# Side-chain replacements in a minibinder against a phage tail collar protein

A tryptophan, set in a loop near a glutamate and a lysine, is the most distinctive residue of this site on a phage tail collar domain-containing protein from Pseudomonadota. All structures and outcomes below are computed, not measured.

Target: MSSNARLATAALATLSLAAAAWSPNAGACGNEPFIGEICIVPYNFAPLGYAFTDGRILSIAENTALYSLLGGTYGGDGRTNFALPDTRGRVIIGAGQGPGTSNYWLGEKGGTENVTLTVSQMPTHTHSAATSIAIKARGVSAAGNADGPGGNAWAAKARVGQYSTSAPDVDMTAGAIQVSSVSTTVGSAGGNLPFSIVQPYLVLNPIIALYGIYPSRN

Starting binder, 64 residues: SDFDVEQRKSGDDILVKIQRKDDPEDSATMRVPKDEKTKSVMVLPNGDKFELERKGDEVEVTKL

The two are predicted to dock like this:
């Protein structure tokens, strides 16, 4: 009796030490993640039991529990395969409609990384333009040789005081000098190039639990 | 029918939402790619199945 009791006591102590050695380690999303739980890790691999949320296609036959939660929300044919979420290059927002927001459906993706402005996207504005016109009345210093003004220039005439060294002091009739046109062109500005609207960011790796506790529906 | 069916564009894909009228939690969404060549299958939580076929800018929905 006593030798069997000592062997039984030693076996129980050994089993207790062996049980303590087999305690499960915590997973990346915690000790017992829900299936489909998404966590963020800073390293470049997905731990065993997890996958990156990179839009990859999974087999329904191999991932029936996860498929029952995700369905085809993120892609796949819903017959043999389905897709994981693709978080690469995307910010995560909540589904539904908050006050003053659009209504966002689960699985929806959108936005752009670049913008090219159109005229309708610019504030109303004006450009000032300044035009400087220098007008000179020109003539020929030699004696005239034509009978009329058409196609000809003002010219001198000997012994006739038609010109004065005094400064001008009256205006001639309206239309004595006619400016037929003045054209001012304002050149275009801007290169119409796209520019980035990507906010400052830090890339970490979201991962999704492929195994774990099945989350209840209510 | 007993279901509300909605669809909207999401990039080049179409996102289809089907919801049972008398049980709002019996709903699902499915993303249907632009050039999907096969008919897709959507399953609601209570087991109802729908077949989805991409037709250009729309998805044709048929209850199975």
């Amino acid at each position: 009796m006593s030798s069997n009791a000592r062997l039984a006591t030693a076996a129980l102590a050994t089993l207790s030490l062996a049980a303590a050695a087999w305690s499960p380690n915590a997973g990346a999303c915690g000790n017992e993640p829900f299936i489909g739980e998404i966590c963020i890790v800073p390293y470049n691999f997905a731990p065993l039991g997890y996958a990156f949320t990179d839009g990859r296609i999974l087999s329904i036959a191999e991932n029936t529990a996860l498929y029952s939660l995700l369905g085809g929300t993120y892609g796949g044919d819903g017959r043999t395969n389905f897709a994981l979420p693709d978080t690469r290059g995307r910010v995560i927002i909540g589904a539904g409609q908050g006050p003053g927001t659009s209504n966002y459906w689960l699985g929806e993706k959108g936005g752009t990384e670049n913008v090219t402005l159109t005229v309708s996207q610019m504030p109303t504005h004006t450009h000032s333009a300044a035009t400087s016109i220098a007008i000179k009345a020109r003539g020929v210093s030699a004696a005239g040789n034509a009978d009329g003004p058409g196609g000809n220039a003002w010219a001198a005439k000997a012994r006739v005081g038609q010109y004065s060294t005094s400064a001008p002091d009256v205006d001639m009739t309206a239309g004595a000098i006619q400016v037929s046109s003045v054209s001012t062109t304002v050149g275009s500005a801007g290169g119409n190039l796209p520019f980035s609207i990507v906010q400052p960011y830090l890339v970490l790796n979201p991962i999704i639990a492929l195994y774990g506790i099945y989350p209840s529906r209510n | 029918s007993d279901f509300d069916v909605e669809q909207r564009k999401s990039g080049d894909d179409i996102l289809v939402k089907i919801q049972r009228k008398d049980d709002p939690e019996d709903s699902a969404t499915m993303r249907v790619p632009k050039d999907e060549k096969t008919k897709s299958v959507m399953v609601l939580p209570n087991g109802d199945k729908f077949e989805l076929e991409r037709k250009g800018d729309e998805v044709e929905v048929t209850k199975l």

In the starting model, binder strands 1 and 2 cover that tryptophan, W105, while strands 3 and 4 form backbone hydrogen bonds with the target's G72–R79 loop. Each mutant is made from, and compared with, the best design so far, called the incumbent. Replacements always refer to the binder.

Mutant 1. The combination R8M, G11A, L15Y and T29S appears highly detrimental to predicted binding. No reliable complex emerges. In the incumbent, binder R8 lies against target W105, hydrogen-bonds to the N103 backbone and forms a salt bridge with E108. Methionine cannot supply those polar interactions, although the other replacements may share the blame.

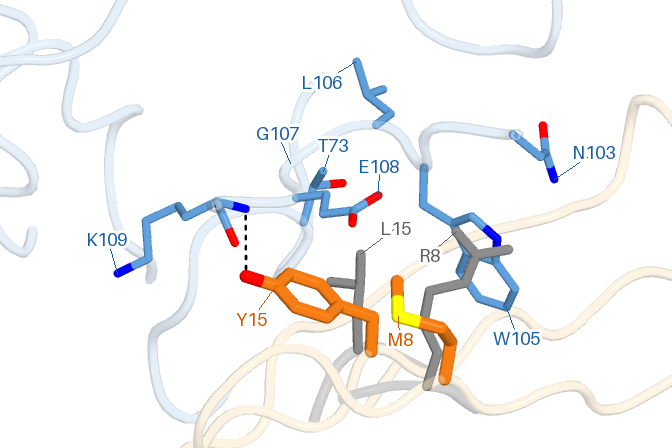
L15Y and R8M near target N103, W105 and E108, with old side chains gray, new ones orange and target residues blue. Here and below, any dashes link polar atoms that lie close in one sampled model; the discussion ignores those that don't recur across predictions.

Mutant 2. The T29I variant is predicted to bind the target better. This strand 3 position holds target T73 through its backbone, so those hydrogen bonds survive. Isoleucine keeps threonine's strand-friendly β-branching and adds nonpolar contact with target W105 and L106, the likely source of the gain. T29I is carried forward.

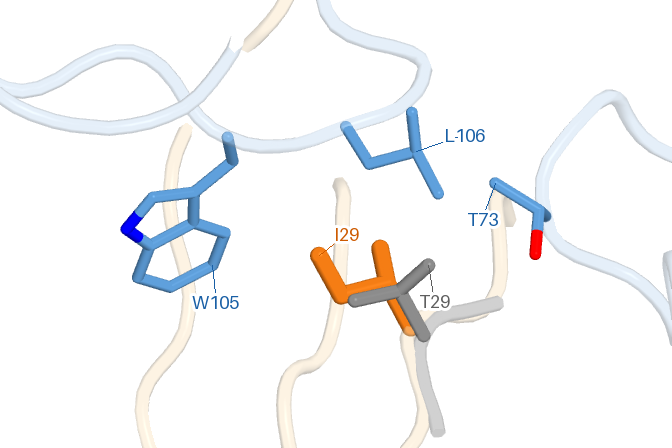
T29I beside target T73, W105 and L106.

Mutant 3. With Q7E, S10Y, K17S and R31N, the computed affinity falls steeply. Binder R31 lies along target Y74, G75 and K109 and hydrogen-bonds to the G107 backbone. The shorter asparagine retains only the main-chain link to G72. New contacts elsewhere, including binder Y10 against target K109 and G110, evidently do not compensate for the combined changes.

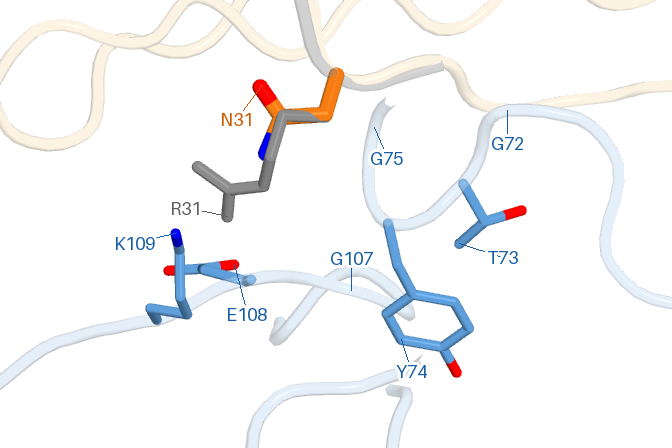
R31N with target G72, Y74, G75, G107 and K109.

Mutant 4. For L15F, T38I, K39R and P45S, the model indicates severely impaired binding. Phenylalanine on strand 2 adds target G107 to leucine's contacts with W105 and E108, while the other replaced positions keep their partners. However, binder S10 and R31 lose their hydrogen bonds to the target backbone at K109 and G107, respectively. The ring may crowd this loop.

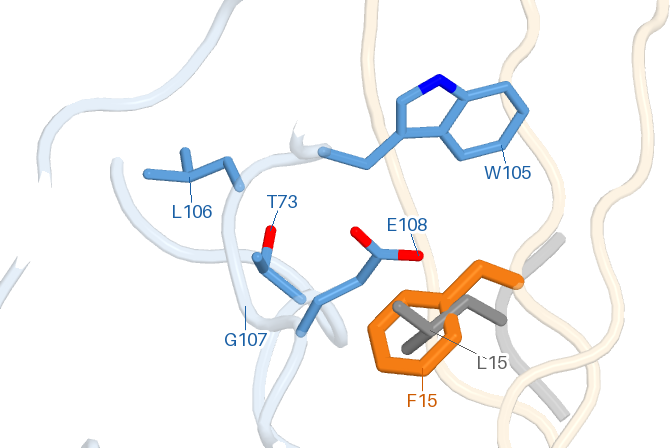
L15F near target W105, G107 and E108.

Mutant 5. Owing to S10D, E25N, S40A and V41L, the modelled interaction is badly undermined. The binder has no dependable placement. Its original S10 hydrogen-bonds to the target K109 backbone, and an aspartate there might be repelled by nearby E108, but this group cannot test that idea.

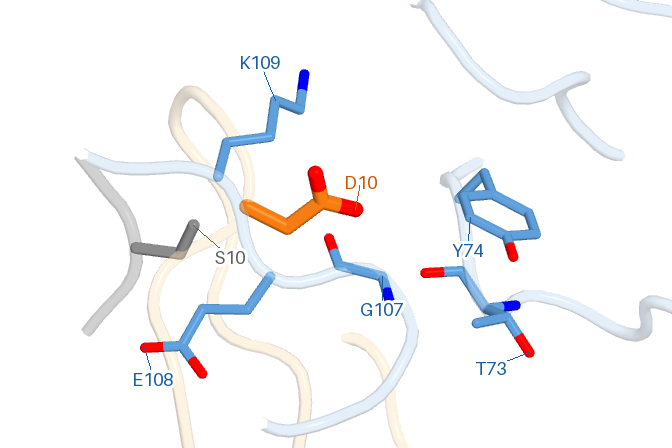
S10D, overlaid on the earlier pose, near target E108 and K109.

Mutant 6. The pair P33S and V41L appears beneficial to predicted binding. Binder position 33 makes no lasting contact before or after. On strand 4, leucine, like valine, pairs its backbone with target D77 and rests against R79. These unchanged contacts do not explain the gain. Both replacements enter the incumbent, so leucine 41 is evidently acceptable despite its presence in mutant 5.

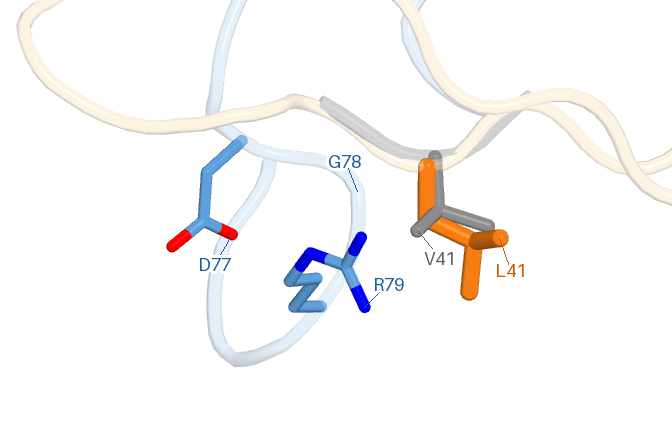
V41L beside target D77, G78 and R79.

Mutant 7. The variant carrying M30L and E51N is expected to bind far worse. Its position on the target is unresolved. E51N removes the charge that binder strand 5 uses for a salt bridge with target R79, while M30L puts a branched side chain where flexible methionine fits against G72 and D77. Either could be costly.

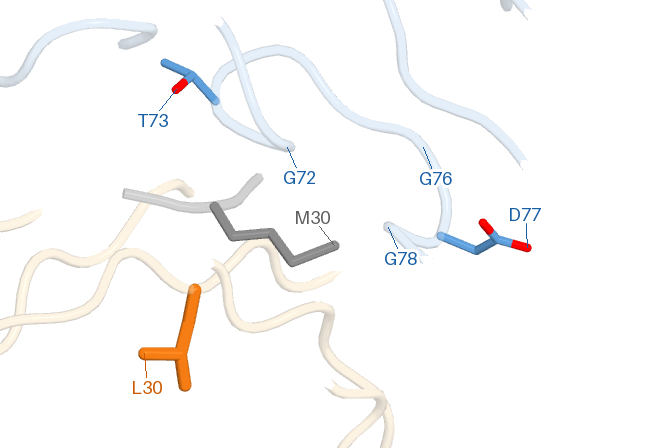
M30L, overlaid on the earlier pose, near target G72 and D77.

Mutant 8. With L15N, K17P, R31E and L41T, the predicted affinity drops sharply. No trustworthy complex is obtained. Binder L15 and K17 both cover target W105 in the incumbent. Asparagine offers the ring less nonpolar surface, and proline, lacking a backbone NH, may disrupt strand 2. The charge reversal at position 31 and the smaller residue at 41 cannot be judged separately.

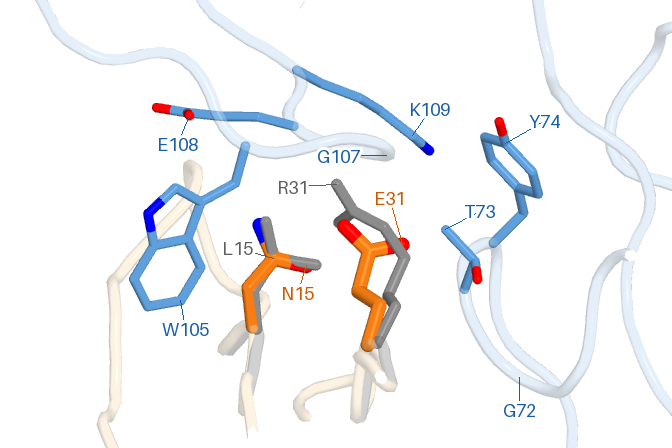
R31E and L15N, overlaid on the earlier pose, with target Y74, W105, E108 and K109.

Mutant 9. For E6W, the model points to greatly impaired binding. Binder E6, on strand 1, lies against target W105, where a second aromatic ring might seem attractive. Yet this replacement alone leaves the complex without a convincing arrangement, perhaps because the position cannot accommodate so much bulk.

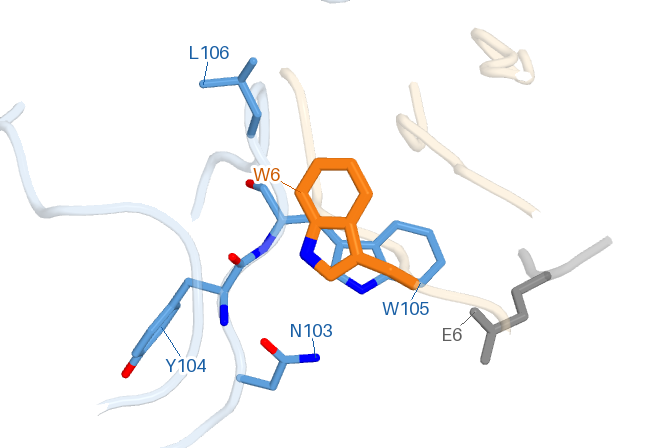
E6W, overlaid on the earlier pose, near target Y104 and W105.

Mutant 10. Through S10D, A28S, E36P and K39P, the computed interaction is severely weakened. Docking is again uncertain. The incumbent's K39 uses its backbone to hydrogen-bond with target R79, and prolines at 36 and 39 could distort that binder loop. S10D recurs, but in company that obscures its effect.

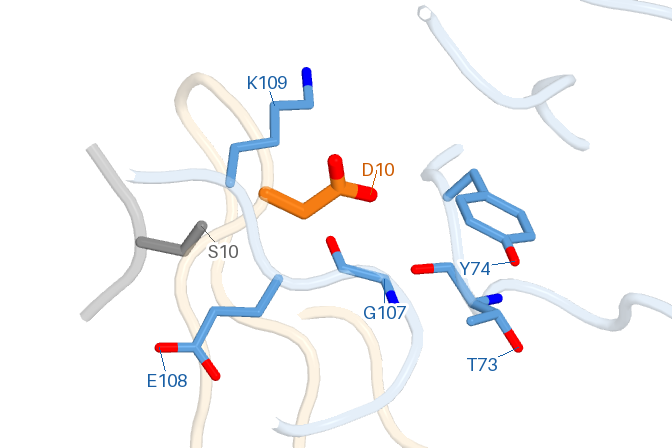
S10D, overlaid on the earlier pose, with target G107, E108 and K109.

Mutant 11. R31W appears detrimental to predicted binding. Tryptophan preserves the main-chain link to target G72 and the packing on Y74, G75 and K109, and it removes a positive charge from beside K109. It loses the hydrogen bond to the G107 backbone, however, which suggests that this bond is worth more than relief of the repulsion.

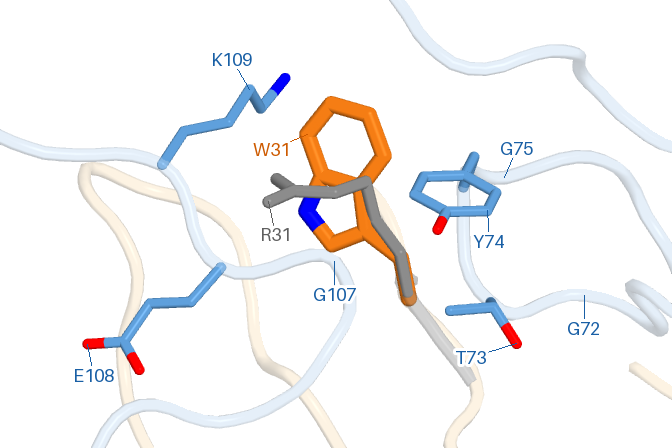
R31W among target Y74, G75, G107 and K109.

Mutant 12. The variant with S10D, L15R, I29V and S40A is predicted to bind much worse. The model cannot place it with assurance. L15R introduces charge where leucine covers target W105, and I29V shortens the side chain that reaches W105 and L106. Poorer nonpolar packing is plausible, though S10D and S40A remain possible causes.

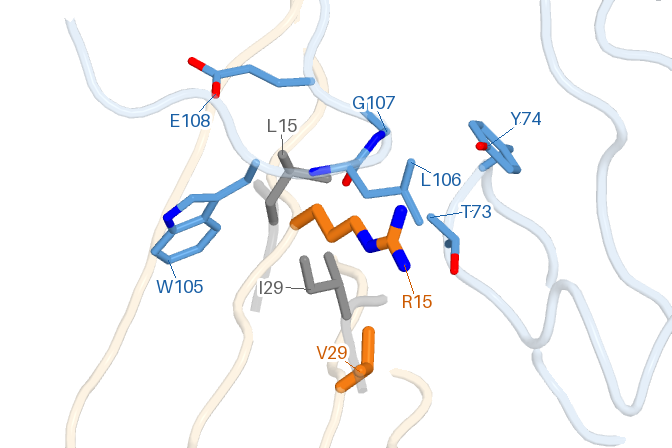
L15R and I29V, overlaid on the earlier pose, near target T73, W105, L106 and E108.

Mutant 13. With R31Y and S40K, the expected affinity falls. Tyrosine gains a hydrogen bond to target K109 but, like tryptophan, misses G107. Lysine 40 trades serine's contact with target D77 for a hydrogen bond to the G76 backbone. Binder I29 also loses W105 and L106, and M30 loses D77, suggesting that strand 3 sits less snugly.

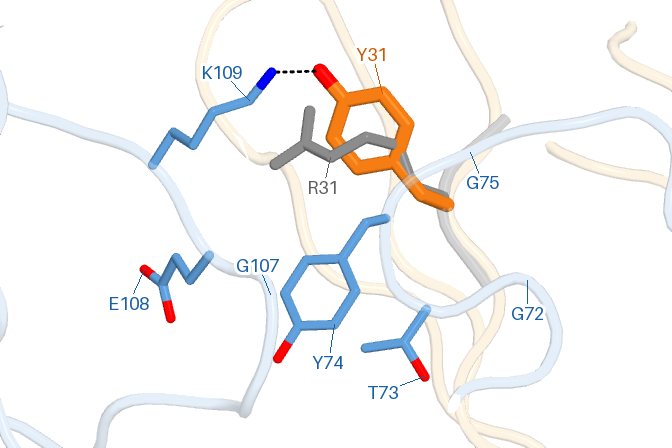
R31Y among target Y74, G75, G107 and K109.

Mutant 14. For E6T, M30F, R31Q and E36I, the model indicates improved binding. Glutamine 31 keeps the hydrogen bond to the target G107 backbone, adds bonds to the T73 backbone and K109, and removes the like-charge pairing. Phenylalanine 30 extends its packing to target G78, isoleucine 36 settles against D77 where glutamate only grazed it, and threonine 6 still meets W105.

Elsewhere, binder G11 and D13 engage target K109 through a backbone hydrogen bond and a salt bridge, respectively, although I29 leaves W105. No single replacement can be credited, and all four join the incumbent.

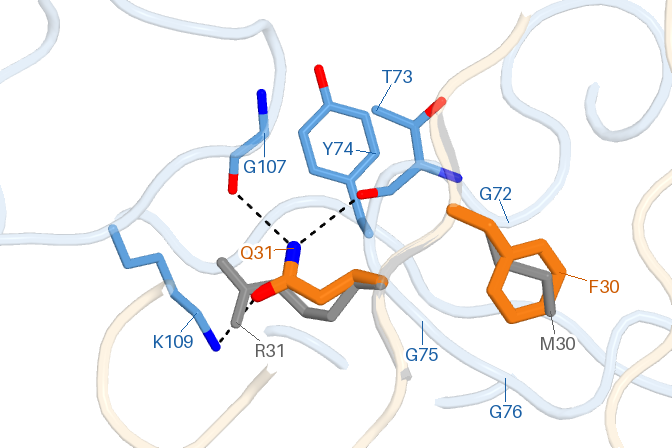
R31Q and M30F with target G72, T73, Y74, G107 and K109.

Mutant 15. Owing to L15F, the predicted interaction is undermined. Phenylalanine touches the same target residues as leucine now does: W105, G107 and E108. Despite some added packing nearby, binder G11 loses its bond to K109, and Q31 loses those to T73 and G107. This echoes mutant 4 and supports the inference that the larger ring displaces neighbouring hydrogen bonds.

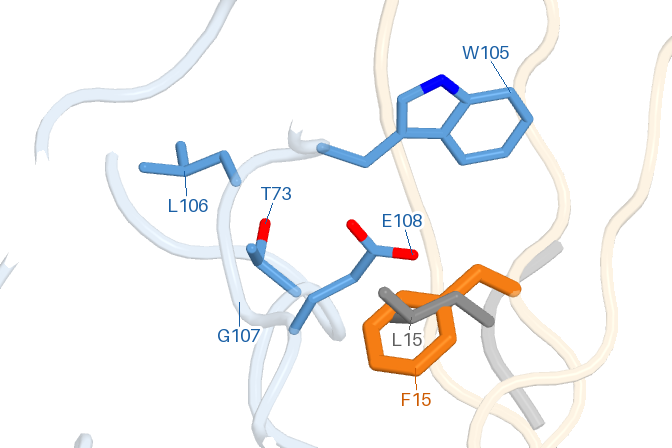
L15F against target W105, G107 and E108.

Mutant 16. The combination D13E, K17R, I29A and L41V appears strongly detrimental to modelled binding. Binder positions 13, 17 and 41 keep their partners, but alanine 29 no longer reaches target L106. That loss fits mutant 2, although the contacts hardly explain so large a decline, and reversing V41L may contribute.

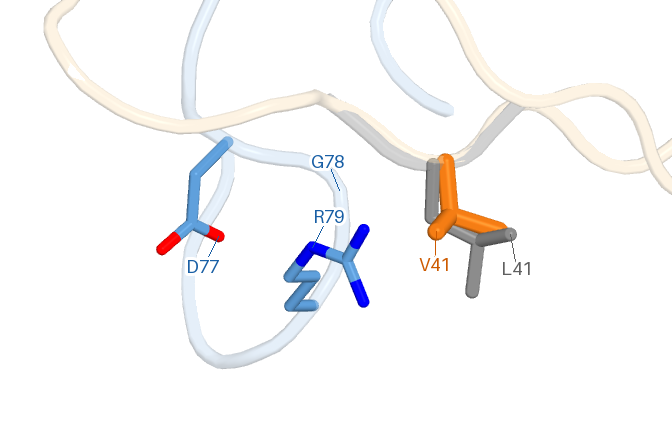
L41V beside target D77, G78 and R79.

Mutant 17. The variant with R8H and K39Y is expected to bind worse. Tyrosine 39 preserves the backbone-mediated bond to target R79. Histidine 8 still touches W105, but exchanges the E108 salt bridge for a hydrogen bond and no longer reaches N103. Binder Q31 also gives up its bonds to T73, G107 and K109, gaining one to the Y74 backbone. A shorter, mostly neutral side chain at position 8 may anchor this region less well.

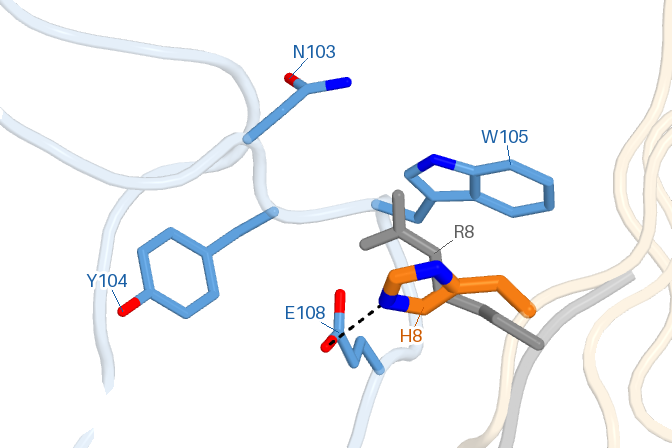
R8H near target N103, W105 and E108.

The best design is mutant 14, which carries E6T, T29I, M30F, R31Q, P33S, E36I and V41L. Its interface is modelled with confidence, and it is predicted to bind far better than the starting design.

Final binder: SDFDVTQRKSGDDILVKIQRKDDPEDSAIFQVSKDIKTKSLMVLPNGDKFELERKGDEVEVTKL

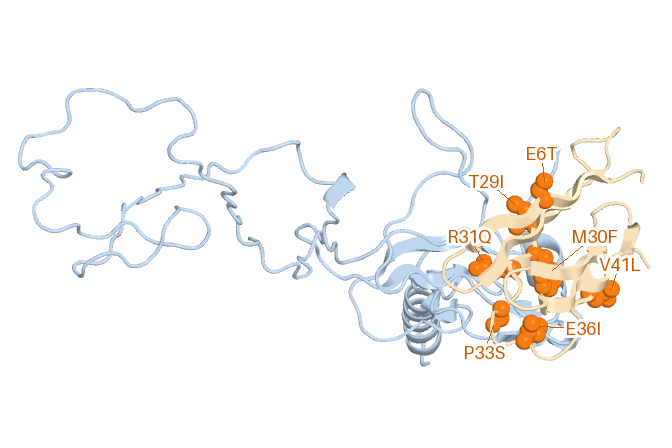
The final complex, with the target pale blue, the binder pale orange and side chains that differ from the start as orange spheres.

For this target, the predictions favor a binder whose strands 3 and 4 bond to the backbone of G72, T73 and D77. Isoleucine at binder position 29 adds packing on target L106 and is the only replacement shown to help alone. The favored design also places nonpolar F30, I36 and L41 against the target's D77–R79 stretch and keeps E51 opposite R79.

Around target W105, the preferred binder residues are threonine or glutamate at 6, leucine at 15, lysine at 17, and arginine at 8 to reach N103 and E108. Binder S10, G11 and D13 hold target K109. Position 31 appears to need a flexible hydrogen-bond donor that reaches the G107 backbone, with glutamine in the best design.

The predictions argue against tryptophan at 6, phenylalanine at 15 and aromatic rings at 31. Aspartate at 10, smaller residues at 29 and prolines at 17, 36 or 39 also warrant caution, although they fare poorly only in combinations and are never tested alone.